Scientist: The target is a GIY-YIG nuclease family protein from Streptomyces, possibly just one domain of it.

Target sequence: MAPWTEWVPLISADPPPSPGVYLARQAAGGPVVYVGVGAGARQGGGLRGRLRRYTSGKALVSGLGEGVFDRALADREWLSERLSEVESGRPMRAVQWGKASLVWADLHVCWALVAGQEEALALEKRVLAVQGIGW

Starting minibinder: NERRERARRRYRKLLRKLRKIIRKARKEAEKNGGDNEADDEIYDKYAEELDEVLLEIEKALKEMQ

Colleague: Every structure and every effect on binding here is a computational prediction, not a measurement.

Scientist: What does p.Arg26Asp do, in the binder's first helix?

Colleague: Predicted binding is reduced. Arg26 rests against the target's Val61 and Ser62 and forms a salt bridge with its Glu66. Aspartate only grazes this area, and it probably suffers from being short and negative near a glutamate. The binder's Arg19 picks up a salt bridge to Glu66, but its Ala25 loses touch with the target's Val61. The starting design remains the current lead.

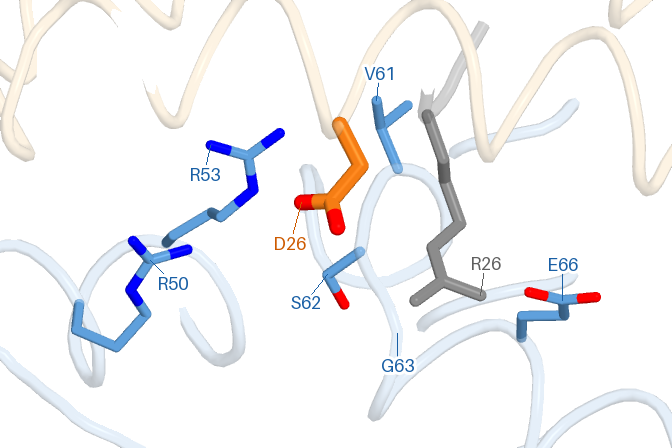
The p.Arg26Asp site, with the old side chain in gray, the new one in orange and target residues, including Val61, Ser62 and Glu66, in blue. Dashes in these pictures mark polar contacts in a single prediction; only those that persist from model to model count as bonds in the text.

Scientist: And p.Glu37Asp, in the second helix?

Colleague: Predicted binding is essentially unchanged. Glu37 has no stable contact with the target, and aspartate merely brushes the target's Gln43. Shortening a side chain that contributes so little seems not to matter, and the change isn't kept.

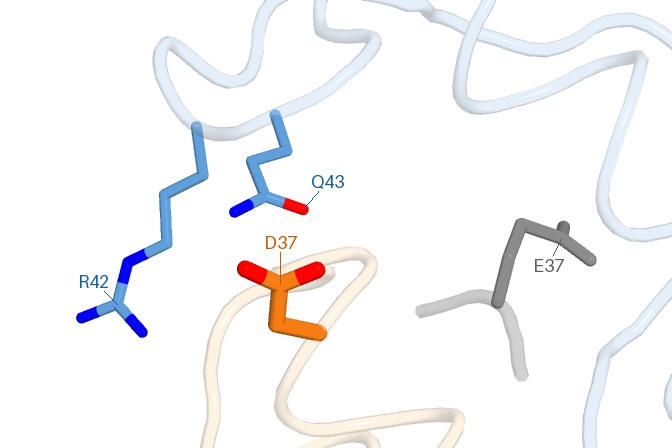
The p.Glu37Asp site near the target's Arg42 and Gln43, with the old binder overlaid on the new pose.

Scientist: How does p.Glu58Met fare, toward the far end of that helix?

Colleague: It ranks better and becomes the current lead. The binder's Glu58 lies against the target's Val86 and Trp97, hydrogen bonding to that tryptophan and to the backbone of the target's Met92. Methionine gives up those bonds, keeps the packing and also reaches the target's Leu83. A flexible, nonpolar side chain likely suits this greasy patch better than a charge that must shed water. Elsewhere, the binder's Ile22, Asn36 and Tyr43 gain contacts with the target's Phe69, Arg53 and Leu60, respectively.

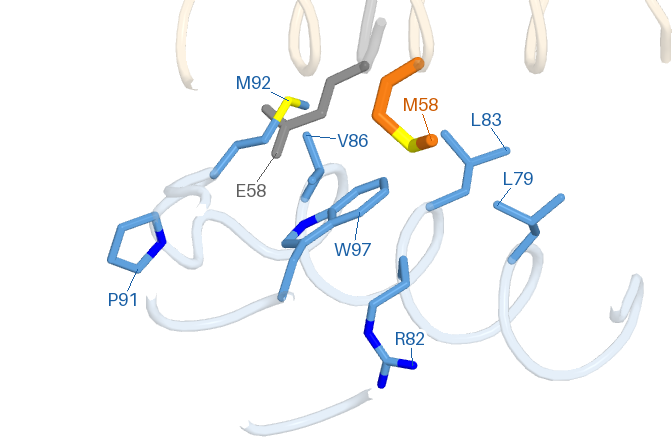
The p.Glu58Met site, with target residues including Leu83, Val86, Met92 and Trp97.

Scientist: What about p.Leu54Asp, one turn back?

Colleague: Computed binding goes down sharply. Leu54 sits against the target's Ala94 and Trp97, whereas with aspartate the binder can't be placed reliably, so there are no new contacts to interpret. Presumably a charged group is a poor replacement for leucine against that nonpolar surface. Leu54 stays.

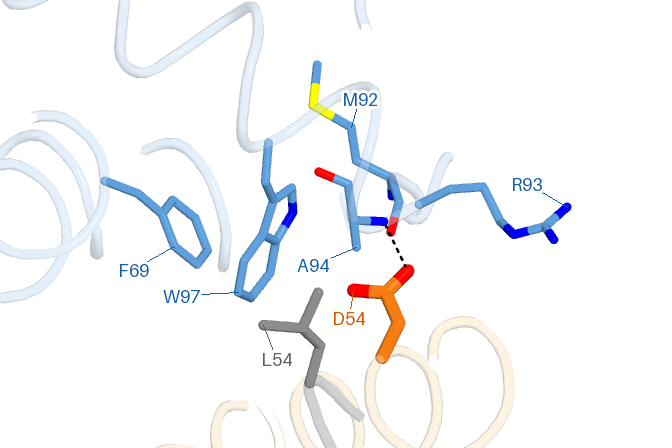
The p.Leu54Asp site, with target residues including Phe69, Ala94 and Trp97.

Scientist: What happens with p.Tyr43Val, also in the second helix?

Colleague: That design ranks worse than the current lead. Tyr43 spans the target's Lys58, Leu60, Val61 and Val95, and hydrogen bonds to the Val95 backbone. Valine retains only Lys58 and Val61, and the binder's Asn36 also comes away from the target's Arg53. The smaller side chain apparently lacks both the reach and the polar tip this site uses.

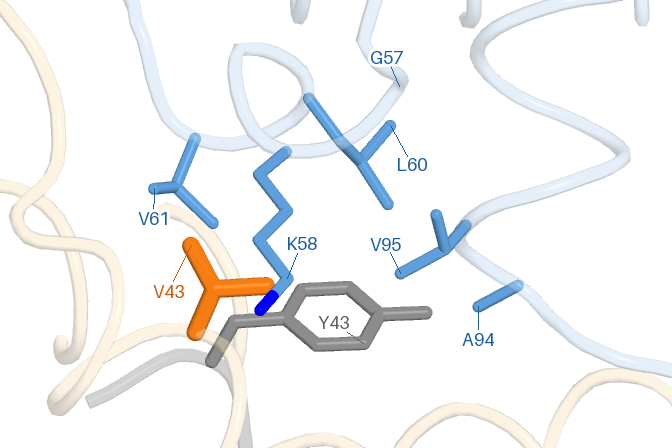
The p.Tyr43Val site, with target residues including Lys58, Leu60, Val61 and Val95.

Scientist: And its neighbor, with p.Asp44Tyr?

Colleague: This change is predicted to diminish binding. Asp44 forms a salt bridge with the target's Lys58. Tyrosine leans on that lysine and hydrogen bonds to it, but offers no opposite charge, and the binder's Tyr43 loses the target's Leu60. The charge pair seems worth more than the added bulk, so Asp44 is retained.

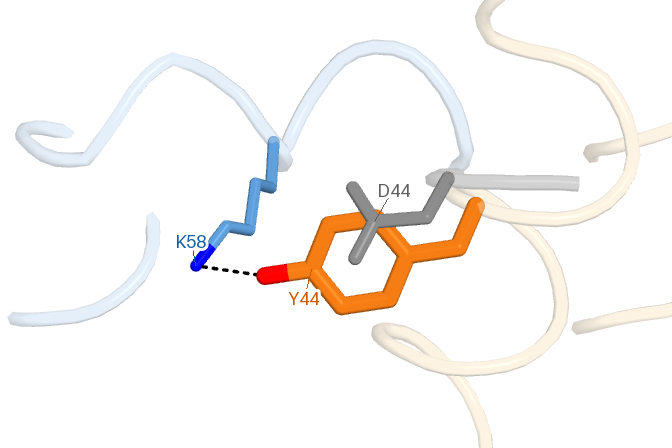
The p.Asp44Tyr site beside the target's Lys58.

Scientist: Back in the first helix, what does p.Arg26Pro do?

Colleague: Predicted binding is greatly reduced. Proline still touches the target's Val61 and Ser62, but loses arginine's contact with its Gly63 and the salt bridge to its Glu66. Proline also lacks the backbone amide hydrogen that a helix relies on, so it may distort the binder. That would fit the wider losses, as the binder's Ile22, Asn36 and Asp40 part from the target's Phe69, Arg53 and Lys58, respectively.

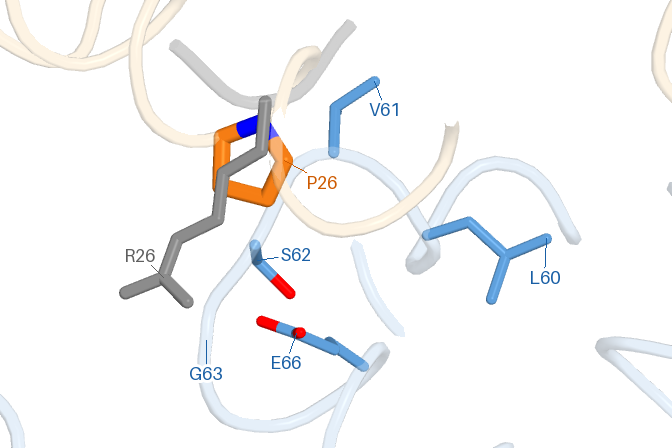
The p.Arg26Pro site, with target residues including Val61, Ser62, Gly63 and Glu66.

Scientist: How about p.Leu18Phe, earlier in that helix?

Colleague: Computed binding goes up, and this design, which also carries Met58, is now the current lead. Leu18 packs against the target's Phe69. Phenylalanine keeps that contact and extends to the target's Ala94, so the larger ring probably fills the nonpolar space more completely. Nearby packing shifts too: the binder's Ile22 trades the target's Phe69 for Leu60, its Leu54 gains the target's Arg93, and its Leu50 loses Ala94.

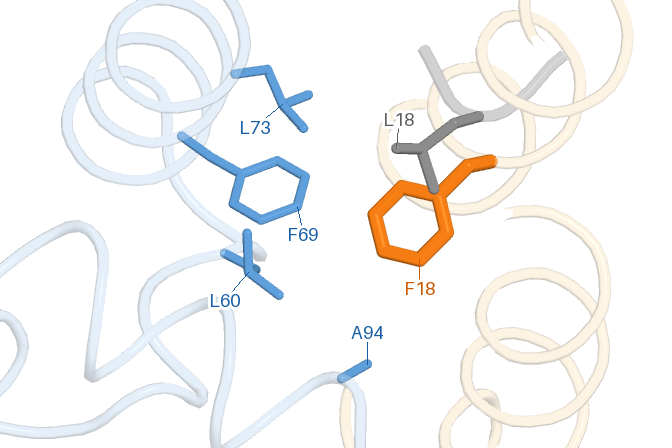
The p.Leu18Phe site, with the target's Leu60, Phe69, Leu73 and Ala94.

Scientist: What comes of p.Tyr43Phe?

Colleague: It ranks worse, so tyrosine stays. Phenylalanine covers the same target residues, Lys58, Leu60, Val61 and Val95, but without the hydroxyl the hydrogen bond to the Val95 backbone disappears. Some other contacts go as well, including the salt bridge from the binder's Asp39 to the target's Arg53. Since the ring's own packing survives, the comparison suggests that the hydroxyl matters in its own right.

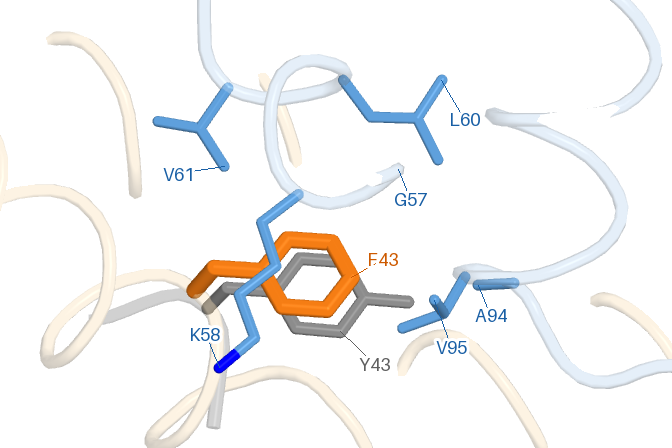
The p.Tyr43Phe site, with target residues including Lys58, Leu60, Val61 and Val95.

Scientist: And p.Arg19Lys, in the first helix?

Colleague: The design ranks about level with the current lead and isn't adopted. Arginine and lysine each form a salt bridge with the target's Asp70, so either long, positive side chain appears to serve.

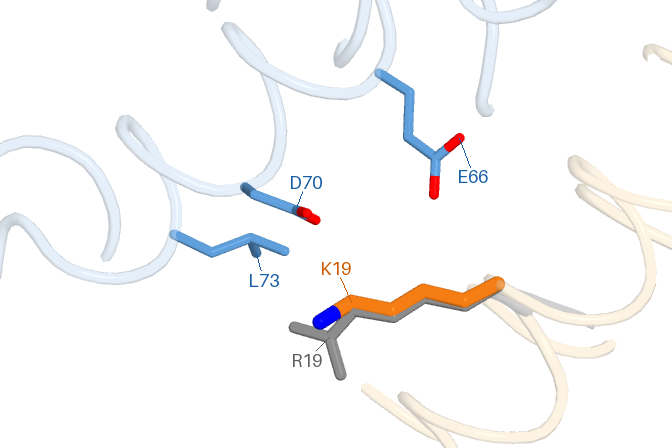
The p.Arg19Lys site, with the target's Glu66, Asp70 and Leu73.

Scientist: What is the effect of p.Ala25Val, further along that helix?

Colleague: Predicted binding is reduced. Alanine and valine both touch the target's Val61. With valine, the binder's Phe18, Ile22 and Arg26 gain contacts around the target's Leu60 and Val61, while its Tyr43 loses Leu60 and its Gln65 loses the target's Leu83. The contacts don't clearly explain the result, though a branched side chain may nudge the helices out of position. Ala25 stays.

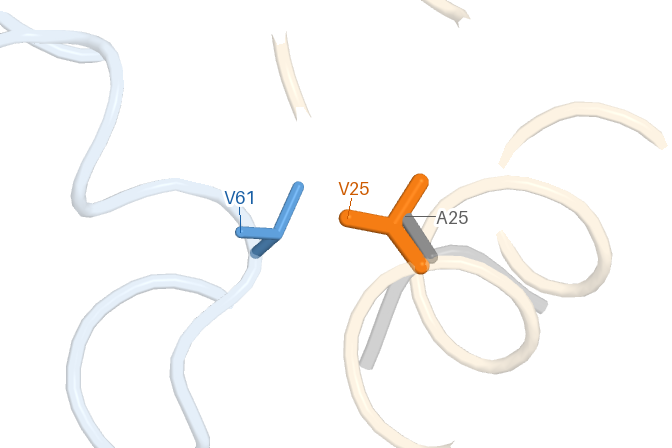
The p.Ala25Val site beside the target's Val61.

Scientist: How does p.Tyr43Ser turn out?

Colleague: It ranks far worse. Serine touches the target's Lys58 and hydrogen bonds to that residue's backbone and to the target's Arg53. But tyrosine's packing against the target's Leu60, Val61 and Val95 is gone, along with the bond to the Val95 backbone. Taken with valine and phenylalanine, this suggests that the site needs both the ring and a hydroxyl held at its far end.

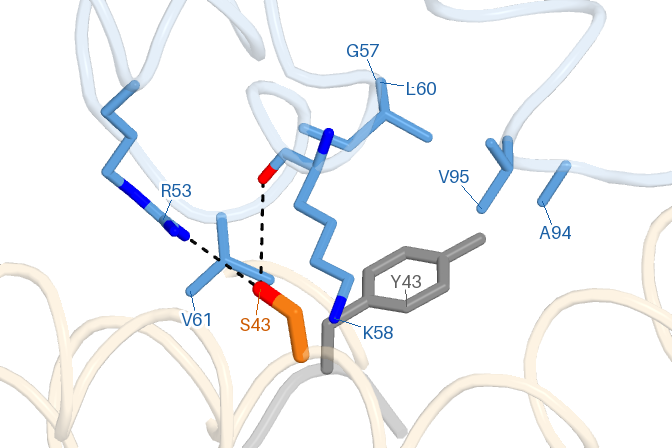
The p.Tyr43Ser site, with target residues including Arg53, Lys58, Leu60, Val61 and Val95.

Scientist: And p.Arg26Gln?

Colleague: Computed binding holds roughly steady, so the current lead keeps arginine. In place of arginine's packing and salt bridge, glutamine hydrogen bonds to the target's Glu66 and to the backbone of its Val61 and Ser62. The binder's Phe18 also gains the target's Leu60. A positive charge therefore seems optional here. What arginine and glutamine share, and aspartate and proline lack, is a long side chain that can donate hydrogen bonds.

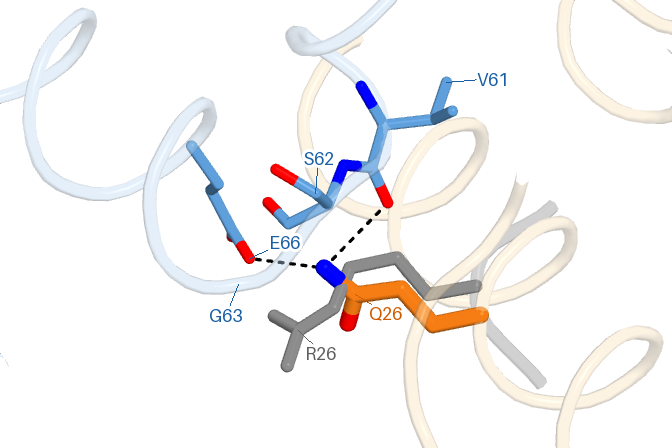
The p.Arg26Gln site, with the target's Val61, Ser62, Gly63 and Glu66.

Scientist: What does p.Asp51Glu do, in the middle of the second helix?

Colleague: It is predicted to diminish binding substantially. Asp51 packs against the target's Arg93, forms a salt bridge with it and hydrogen bonds to the backbone of the target's Ala94. Glutamate keeps all of that and adds packing against Ala94, so its own contacts don't explain the drop. However, the binder's Phe18 loses Ala94, and its Tyr43 loses the bond to the target's Val95 backbone. The extra methylene may force a spacing that disrupts those neighbors. Asp51 is retained.

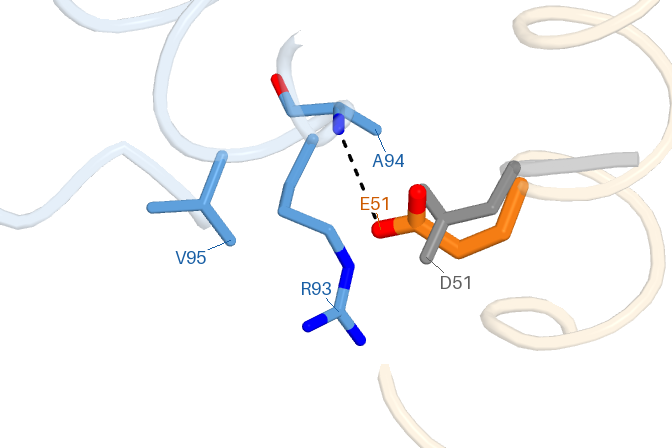
The p.Asp51Glu site, with the target's Arg93, Ala94 and Val95.

Scientist: What about p.Asn1Ser, at the binder's amino terminus?

Colleague: Predicted binding is about the same. Neither residue makes a lasting contact with the target, which fits a loose end away from the interface. The change isn't carried forward.

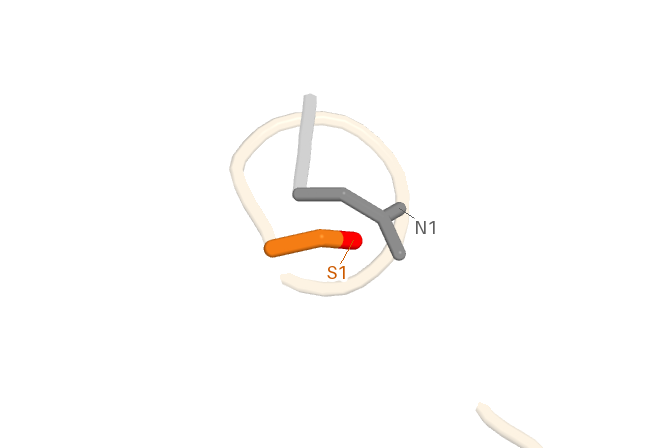
The p.Asn1Ser site, with no target residue close enough to be drawn.

Scientist: And p.Gly34Met, in the loop between the helices?

Colleague: It ranks neither noticeably better nor worse. Glycine only skims the target's Arg42, and methionine finds no consistent partner. A nonpolar side chain seems to add little when it has no surface to settle against, and Gly34 stays.

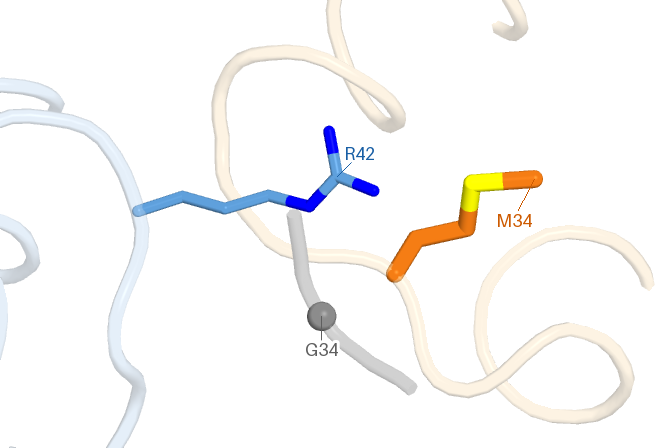
The p.Gly34Met site near the target's Arg42.

Scientist: How does p.Phe18Ala compare with the current lead?

Colleague: Computed binding goes down. Alanine loses the ring's packing against the target's Phe69 and Ala94 and only just reaches its Leu73. Contacts shift elsewhere: the binder's Tyr11 picks up the target's Arg76 and Leu79, while its Ala25, Asn36 and Asp39 lose contacts with the target's Val61, Gly49 and Arg53, respectively. Across alanine, leucine and phenylalanine, filling this space appears to pay, so Phe18 stays.

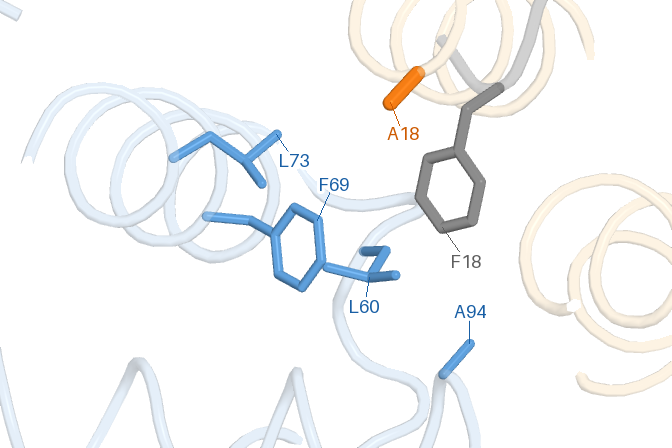
The p.Phe18Ala site, with the target's Leu60, Phe69, Leu73 and Ala94.

Scientist: And p.Ala29Gly, late in the first helix?

Colleague: Predicted binding is more or less unchanged, and the change isn't kept. Ala29 has only a glancing contact with the target's Val61, which glycine loses. Other contacts come and go, with the binder's Asp39 losing its salt bridge to the target's Arg53 and the backbone of its Ala38 bonding to that arginine instead. The methyl group seems to contribute little.

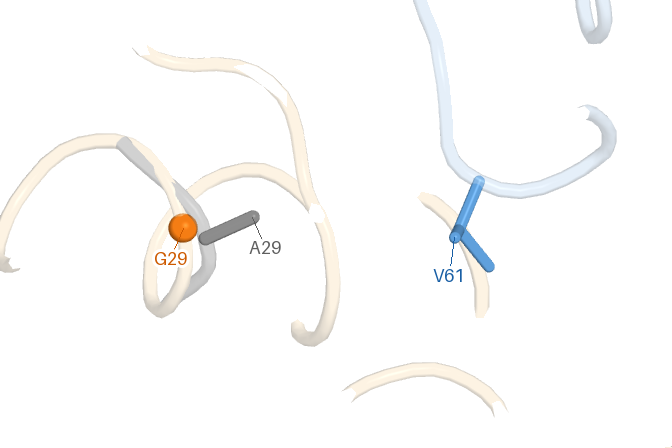
The p.Ala29Gly site near the target's Val61.

Scientist: Which design comes out best overall?

Colleague: The one carrying p.Leu18Phe + p.Glu58Met. It ranks far better than the starting design, and its interface is predicted with confidence.

Final sequence: NERRERARRRYRKLLRKFRKIIRKARKEAEKNGGDNEADDEIYDKYAEELDEVLLEIMKALKEMQ

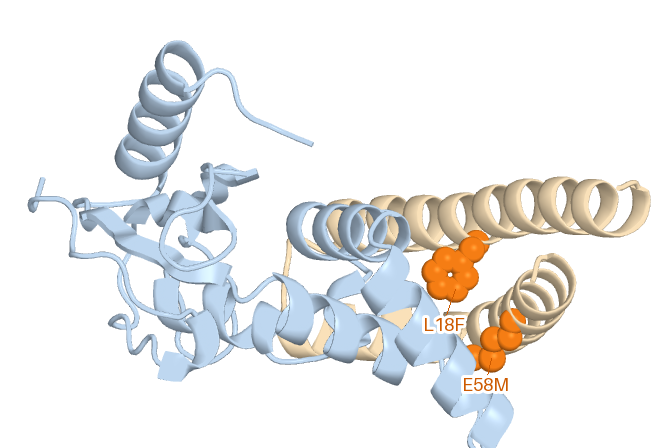
The whole final complex, with the target in pale blue, the binder in pale orange and the side chains that differ from the start, Phe18 and Met58, as orange spheres.

Scientist: So what does this target want from a binder?

Colleague: The predictions favor well-filled nonpolar patches with precisely placed polar groups around them. On the binder, that means phenylalanine at 18 against the target's Phe69 and Ala94, leucine at 54 against its Ala94 and Trp97, and methionine at 58 against its Val86, Met92 and Trp97. Binder position 43 favors tyrosine, apparently for both its ring and its hydrogen bond to the target's Val95 backbone.

Among the binder's polar positions, they favor aspartate at 44 for the target's Lys58, and the short aspartate at 51 for its Arg93 and Ala94 backbone. Arginine or lysine at 19 suits the target's Asp70, and arginine or glutamine at 26 suits its Glu66. The changes tried at binder positions 1, 29, 34 and 37 make little difference.

The predictions argue against a negative charge at binder positions 26, 54 or 58, proline at 26, a smaller side chain at 18 or 43, and extra bulk at 25, 44 or 51. Even a conservative swap can cost predicted binding when it removes a well-placed hydroxyl or lengthens a side chain that already fits.